Q: The target is a CBM-cenC domain-containing protein from Caudoviricetes, possibly just one domain of it.

Target sequence: MANVNHSALSDPYLHEPKGASTAAAGEVYLANGAGSGAWTELSRYVNGYVAFNAVTPYAYQHSVTTAYTPLNPTFALEASNGFIASASPNARLVYTGTESIVASVNFTVAYKNDSGTLRDFELVFYRNGTVMNGGHIIVSAVSGEWNSATLTDLSTLNTNDYIEVFVKGSAAFTLDLASASLTISGVPN

Starting binder: SKAERIRRQRGPWKQQLQQMLQAAQQELADNPDMSGARRKEVEDKIKLLKKMLKKVNKMEEAD

Backbone model:
């Protein structure tokens, strides 16, 4: 005589939640605080934000090369709703949610070319170690002057996808950073 | 509450998306002679921004 486990129960012995037959996939029943509720799409806005701020004198110098290298100052995690900063290096925002999202990615940097010569450099995003094709900027940086740049792109992100910023120059030179921030915001796809 | 914090964070992001959309639409208007490749890139960005804004608006209606 086989025992009867939970999976052997027929449909008349299973109860559906109130209104479930009309709920869209992924909705939850949320109480209204007054003894009832509704099937509701959860607000799943996600946001990750890391920032680096140096004080003069220059706290971070990056050796730009003719290959892409990651900008990797020590970022502080400022917002972690669905994201974490990678523990090593701290330059990554990692999406930790279970659902695919569509997101905007933003990077702002205060930089100085410290080479003595006019230098061009390129900023790009990398996703999962691969360059993102939809956004890059090329900066023509006068030596010895502080300036700022902003890089933006859009991406779909899945669980454990991560974003970094990389830099490449036409020649090797030192790039000083005074501040930088990486922000990702998104909603379910 | 968590829901209240999420709504506060979402508002500034919605504004940013609207600004990005306006800028992309302005780029098309200002550059009627842009290359076909660049035009498609900008048009794809506009489509994605509109999709994202539609989802944000739906979330606000549910709140």
């Amino acid at each position: 005589m086989a025992n009867v486990n939970h999976s052997a129960l027929s449909d008349p012995y299973l109860h559906e939640p109130k209104g479930a037959s009309t709920a869209a996939a992924g909705e939850v029943y949320l109480a209204n605080g007054a003894g009832s509720g509704a099937w509701t799409e959860l607000s799943r806005y996600v946001n990750g934000y890391v920032a680096f701020n140096a004080v003069t004198p220059y706290a971070y110098q990056h050796s730009v090369t003719t290959a892409y290298t990651p900008l990797n100052p020590t970022f502080a995690l400022e917002a972690s709703n669905g994201f974490i900063a990678s523990a090593s290096p701290n330059a990554r925002l990692v999406y930790t949610g279970t659902e695919s999202i569509v997101a905007s990615v933003n990077f702002t940097v205060a930089y100085k070319n410290d080479s003595g010569t006019l230098r061009d450099f390129e900023l790009v995003f990398y996703r999962n170690g691969t360059v993102m094709n939809g956004g890059h900027i090329i900066v023509s940086a006068v030596s010895g002057e502080w300036n700022s740049a902003t890089l933006t792109d859009l991406s779909t992100l899945n669980t454990n996808d991560y974003i970094e910023v990389f830099v490449k120059g036409s020649a090797a030179f030192t790039l000083d950073l005074a501040s930088a921030s990486l922000t990702i915001s998104g909603v379910p796809n | 509450s968590k829901a209240e914090r999420i709504r506060r964070q979402r508002g500034p992001w919605k504004q940013q998306l609207q600004q990005m959309l306006q800028a992309a639409q302005q780029e098309l208007a200002d550059n009627p002679d842009m290359s076909g490749a660049r035009r498609k890139e900008v048009e794809d960005k506009i489509k994605l921004l509109k999709k994202m804004l539609k989802k944000v608006n739906k979330m606000e209606e549910a709140d």

A: Every structure and binding effect discussed here is computed, not measured.

Q: What does the binder replacement K45F do?

A: K45, in helix 2, only grazes the target's L154. Phenylalanine is predicted to impair binding, leaving no reliable bound arrangement. So faint an original contact does not explain the loss.

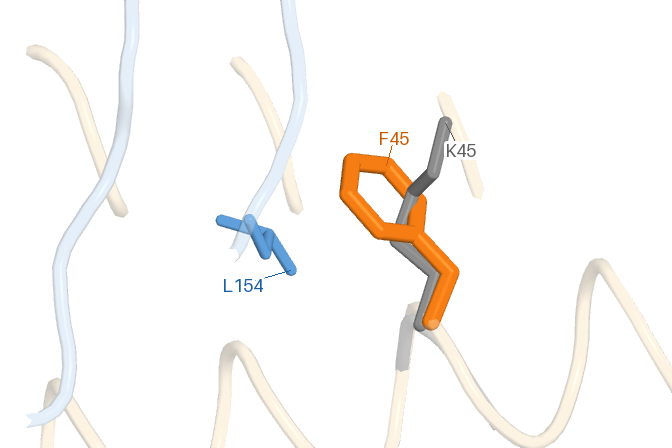
K45F overlaid on the template's pose near target L154, with the old side chain gray, the new one orange and target residues blue. Here and below, any dashes link polar atoms that lie close in one sampled model; the description keeps to bonds found in a majority of the models.

Q: And Q9S+W13H+K58E?

A: In helix 1, Q9 rests against target Y45 and forms a backbone hydrogen bond with it. W13 covers target Y45, S185, G186 and V187 and hydrogen-bonds to S104. K58 has no steady partner. The combination is predicted to impair binding, and its placement is uncertain. Histidine may be too small and polar for tryptophan's patch, but its effect is not isolated.

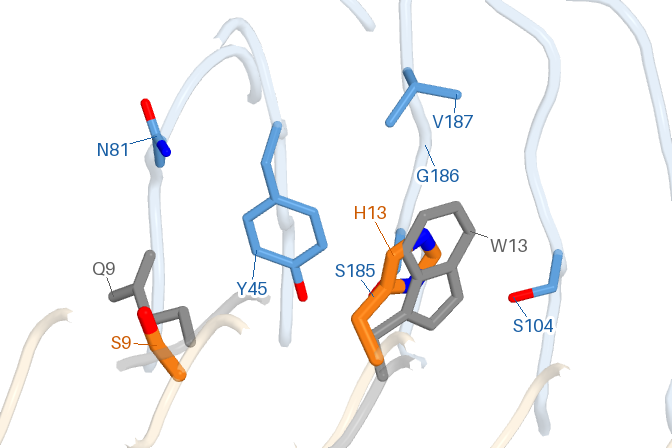
W13H and Q9S overlaid on the template's pose, near target Y45, S104 and S185 to V187.

Q: What about R10N+K58R?

A: R10 lies against target Y45, while K58 makes no lasting contact. Binding is predicted to be impaired, with no dependable fit. Asparagine may be too short to reach the tyrosine ring, though K58R could contribute.

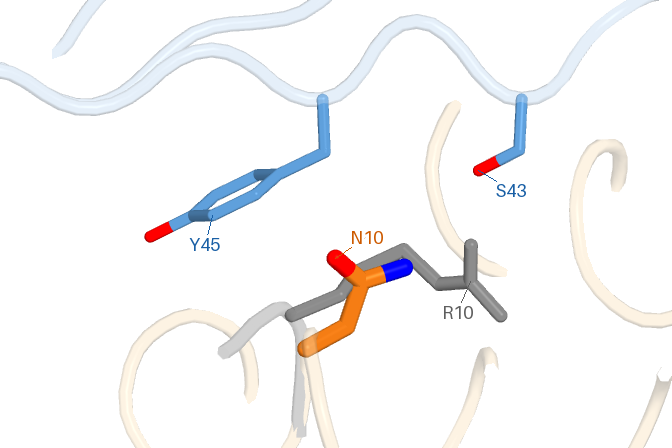
R10N overlaid on the template's pose, beside target S43 and Y45.

Q: How does K45L+M52E fare?

A: K45 brushes target L154, and M52, also in helix 2, sits against target V102 and A103. This pair is predicted to impair binding and does not dock convincingly. A charge on that nonpolar strand surface is probably costly, although position 45 changes too.

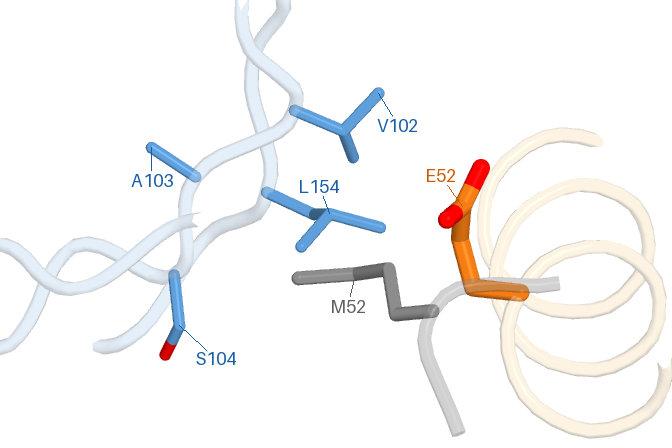
M52E near target V102, A103, S104 and L154.

Q: What happens with E41Q?

A: E41, in helix 2, just skims target G134. Predicted binding is essentially unchanged, so the template stays. Q41 skims target N133 instead, and binder R10 loses its contact with Y45. The charge at this peripheral position seems to matter little.

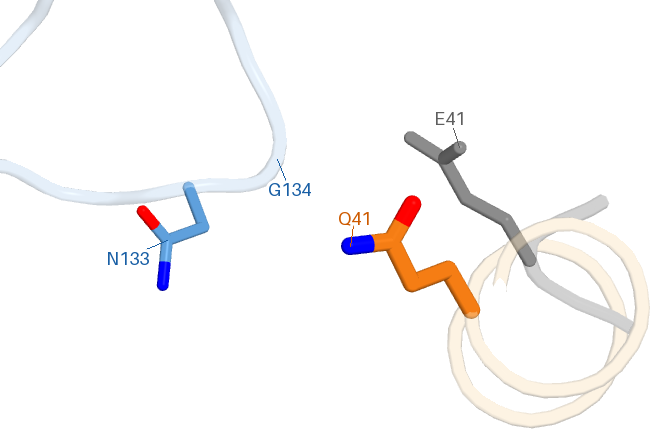
E41Q beside target N133 and G134.

Q: And I6H+K45G+M52L?

A: I6, in helix 1, leans on target Y45, K45 grazes L154, and M52 meets V102 and A103. Together the replacements are predicted to impair binding, and no trustworthy pose emerges. Glycine may weaken the helix, or branched leucine may fit less well than methionine; the effects cannot be separated.

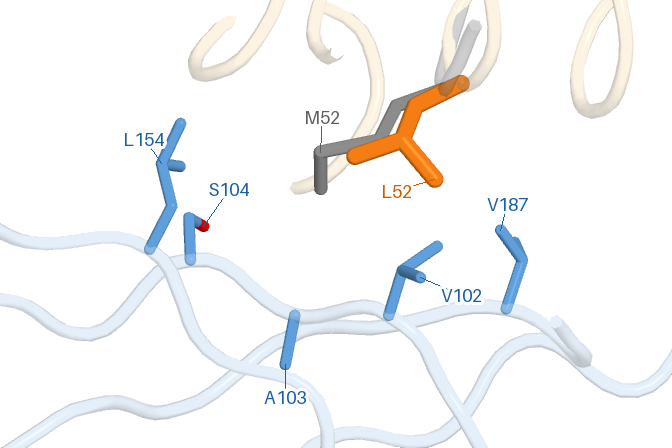
M52L overlaid on the template's pose, near target V102, A103, L154 and V187.

Q: What of Q16T+L49W+M52L?

A: Q16, in helix 1, hydrogen-bonds to target N106. In helix 2, L49 touches target L154 and M52 touches V102 and A103. The prediction is impaired binding, without a settled position on the target. Threonine may fall short of N106 and tryptophan may crowd L154, but neither is tested alone.

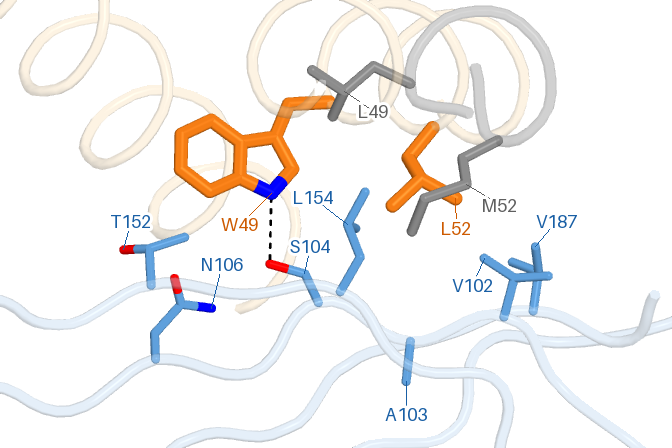
M52L and L49W near target V102, A103, N106 and L154.

Q: What does K55I do?

A: K55, in helix 2, lies along target V187 and N189. Isoleucine is predicted to improve binding, and this mutant becomes the template. I55 keeps only the V187 contact, while binder K45 settles against L154. A nonpolar side chain plausibly suits the valine.

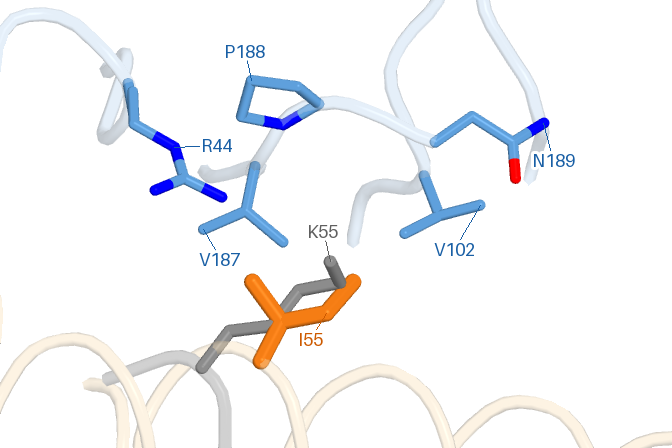
K55I near target V187, P188 and N189.

Q: And Q9S+P12R?

A: Q9 now simply rests against target Y45, and P12, in helix 1, has no steady partner. The pair is predicted to improve binding greatly and is carried forward. S9 stays against Y45 and hydrogen-bonds to it through both backbone and side-chain contacts, while binder I6 loses its hold there. R12 makes no lasting contact, but removing proline may steady the helix. Either replacement could be responsible.

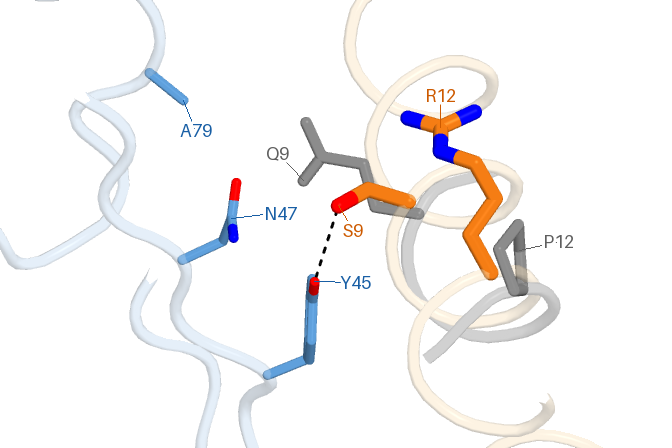
Q9S and P12R near target Y45, N47 and A79.

Q: What about W13F+I55K+K58E?

A: W13 spans target Y45 and S185 to V187 and hydrogen-bonds to S104. I55 touches V187, and E58 would replace a lysine with no steady partner. Binding is predicted to improve, making this the template. F13 keeps Y45, S185 and G186. The restored K55 touches V187 and hydrogen-bonds to the backbone of P188 and N189, while E58 stays free. Binder S9 gains a hydrogen bond to target N47, and Q16 gains bonds to S104 and N106. The smaller ring may let these polar groups settle, though no replacement earns sole credit.

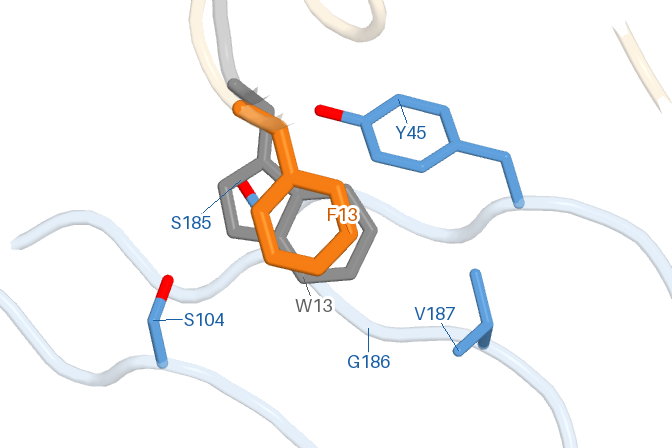
W13F among target Y45, S104, S185, G186 and V187.

Q: How does I6L+Q16M+K55M fare?

A: I6 grazes target Y45 and N81, Q16 hydrogen-bonds to S104 and N106, and K55 touches V187 and bonds to the backbone of P188 and N189. This mutant is predicted to impair binding. L6 meets N81, M16 lies against S104 and N106, and M55 against V187 and P188. Binder F13 loses G186, and binder K51 no longer rests against N189. Trading hydrogen bonds for nonpolar contact probably costs more than it returns.

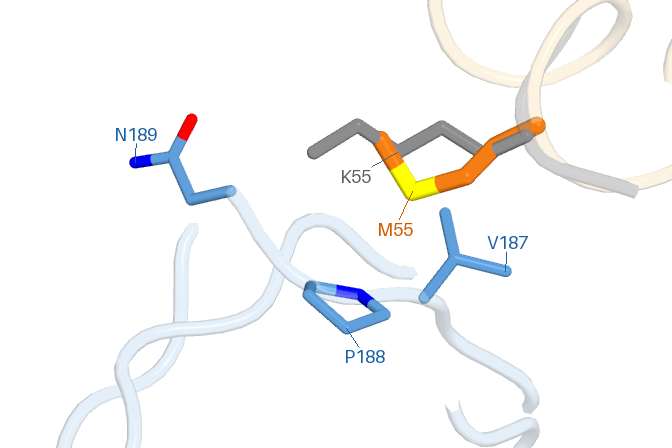
K55M beside target V187, P188 and N189.

Q: And R10V+Q16A+L48W?

A: R10 lies against target Y45, Q16 bonds to S104 and N106, and L48, in helix 2, sits against V102 and L154. These replacements are predicted to impair binding severely, leaving no credible pose. Alanine cannot make glutamine's side-chain bonds, valine has little reach and tryptophan may be too bulky, so any could contribute.

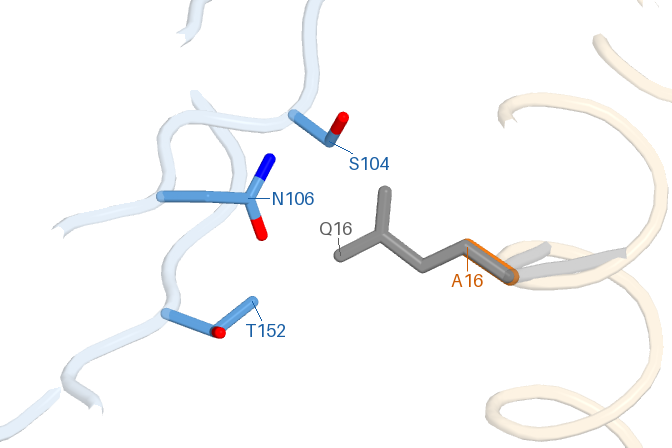
Q16A overlaid on the template's pose, near target S104, N106 and T152.

Q: What does Q16M do alone?

A: Q16 hydrogen-bonds to target S104 and N106. Methionine is predicted to impair binding. M16 merely touches S104, and although binder I6 regains Y45, that does not compensate. These polar strand residues appear to need a hydrogen-bonding partner.

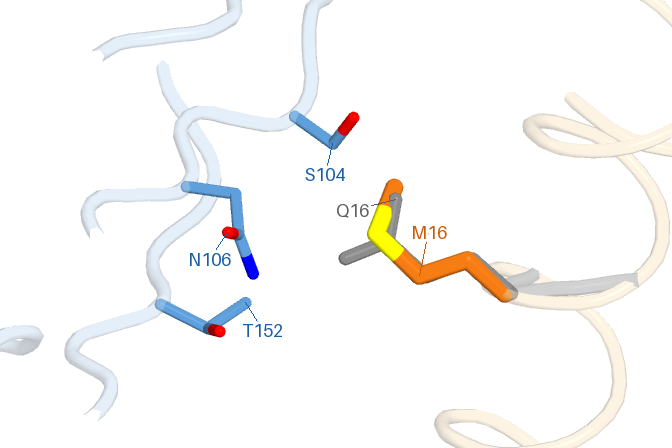
Q16M near target S104, N106 and T152.

Q: What about I6V+L48F+M59S?

A: I6 skims target Y45 and N81, and L48 touches V102 and L154. M59, in helix 2, nestles against target R44, Y45 and V187. Predicted binding is sharply impaired, with no reliable placement. Phenylalanine may crowd leucine's site, and serine may leave methionine's site empty, but the causes are entangled.

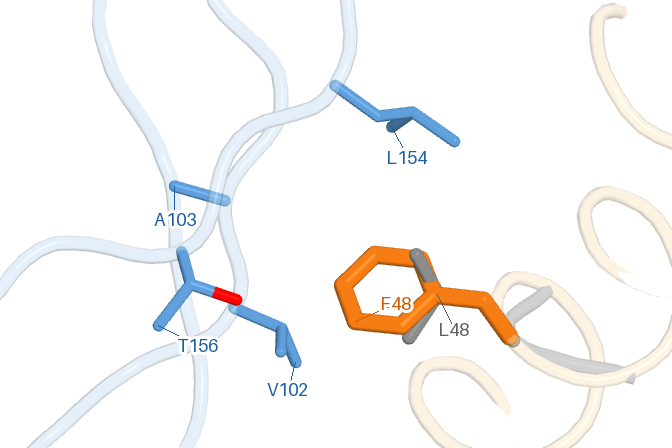
L48F overlaid on the template's pose, near target V102, A103, L154 and T156.

Q: And M59W?

A: M59 meets target R44, Y45 and V187. Tryptophan alone is predicted to impair binding greatly, and the complex becomes uncertain. The site probably suits a slender, flexible side chain better than a large, rigid ring.

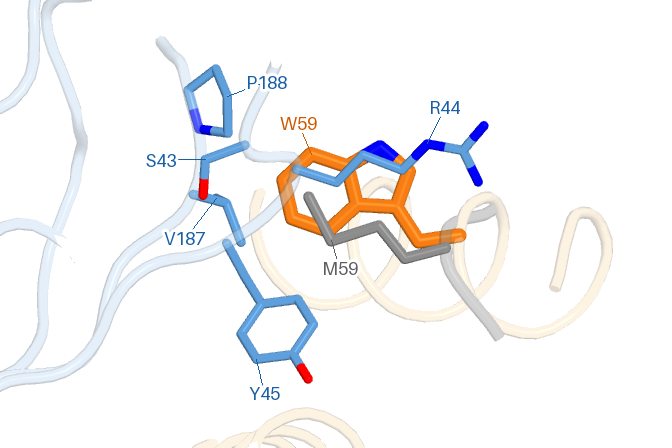
M59W near target R44, Y45, V187 and P188.

Q: Which design is best overall?

A: It is the template carrying Q9S+P12R+W13F+K58E, with position 55 back to lysine. It is predicted to bind far better than the start, through a confidently modelled interface.

Its sequence is: SKAERIRRSRGRFKQQLQQMLQAAQQELADNPDMSGARRKEVEDKIKLLKKMLKKVNEMEEAD

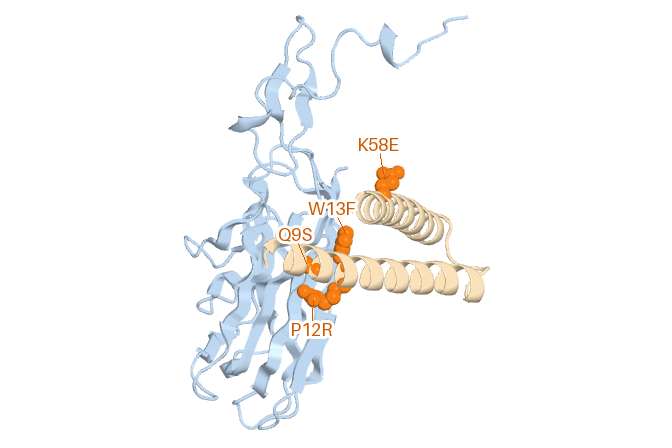
The final complex, with the target pale blue, the binder pale orange and side chains that differ from the start as orange spheres.

Q: What does this target want from a binder?

A: The predictions favor nonpolar side chains of moderate size on its strands. Binder M20, L48, L49 and M52 gather around target L154, with L48 and M52 also covering V102. Binder S9, R10, F13 and M59 surround target Y45, providing a small hydrogen-bonding group, a long side chain, an aromatic ring and a flexible nonpolar chain.

Polar partners are favored alongside: binder Q16 for target S104 and N106, S9 for N47, and K51 and K55 for the end of the chain at N189. Isoleucine also serves at position 55 in an earlier template.

The clearest replacements to avoid are K45F, Q16M and M59W, each predicted to impair binding alone. Less certainly, because they appear only in combinations, the predictions disfavor proline at 12, histidine at 13, short side chains at 10 or 59, aromatic rings at 48 or 49, and glutamate or leucine at 52.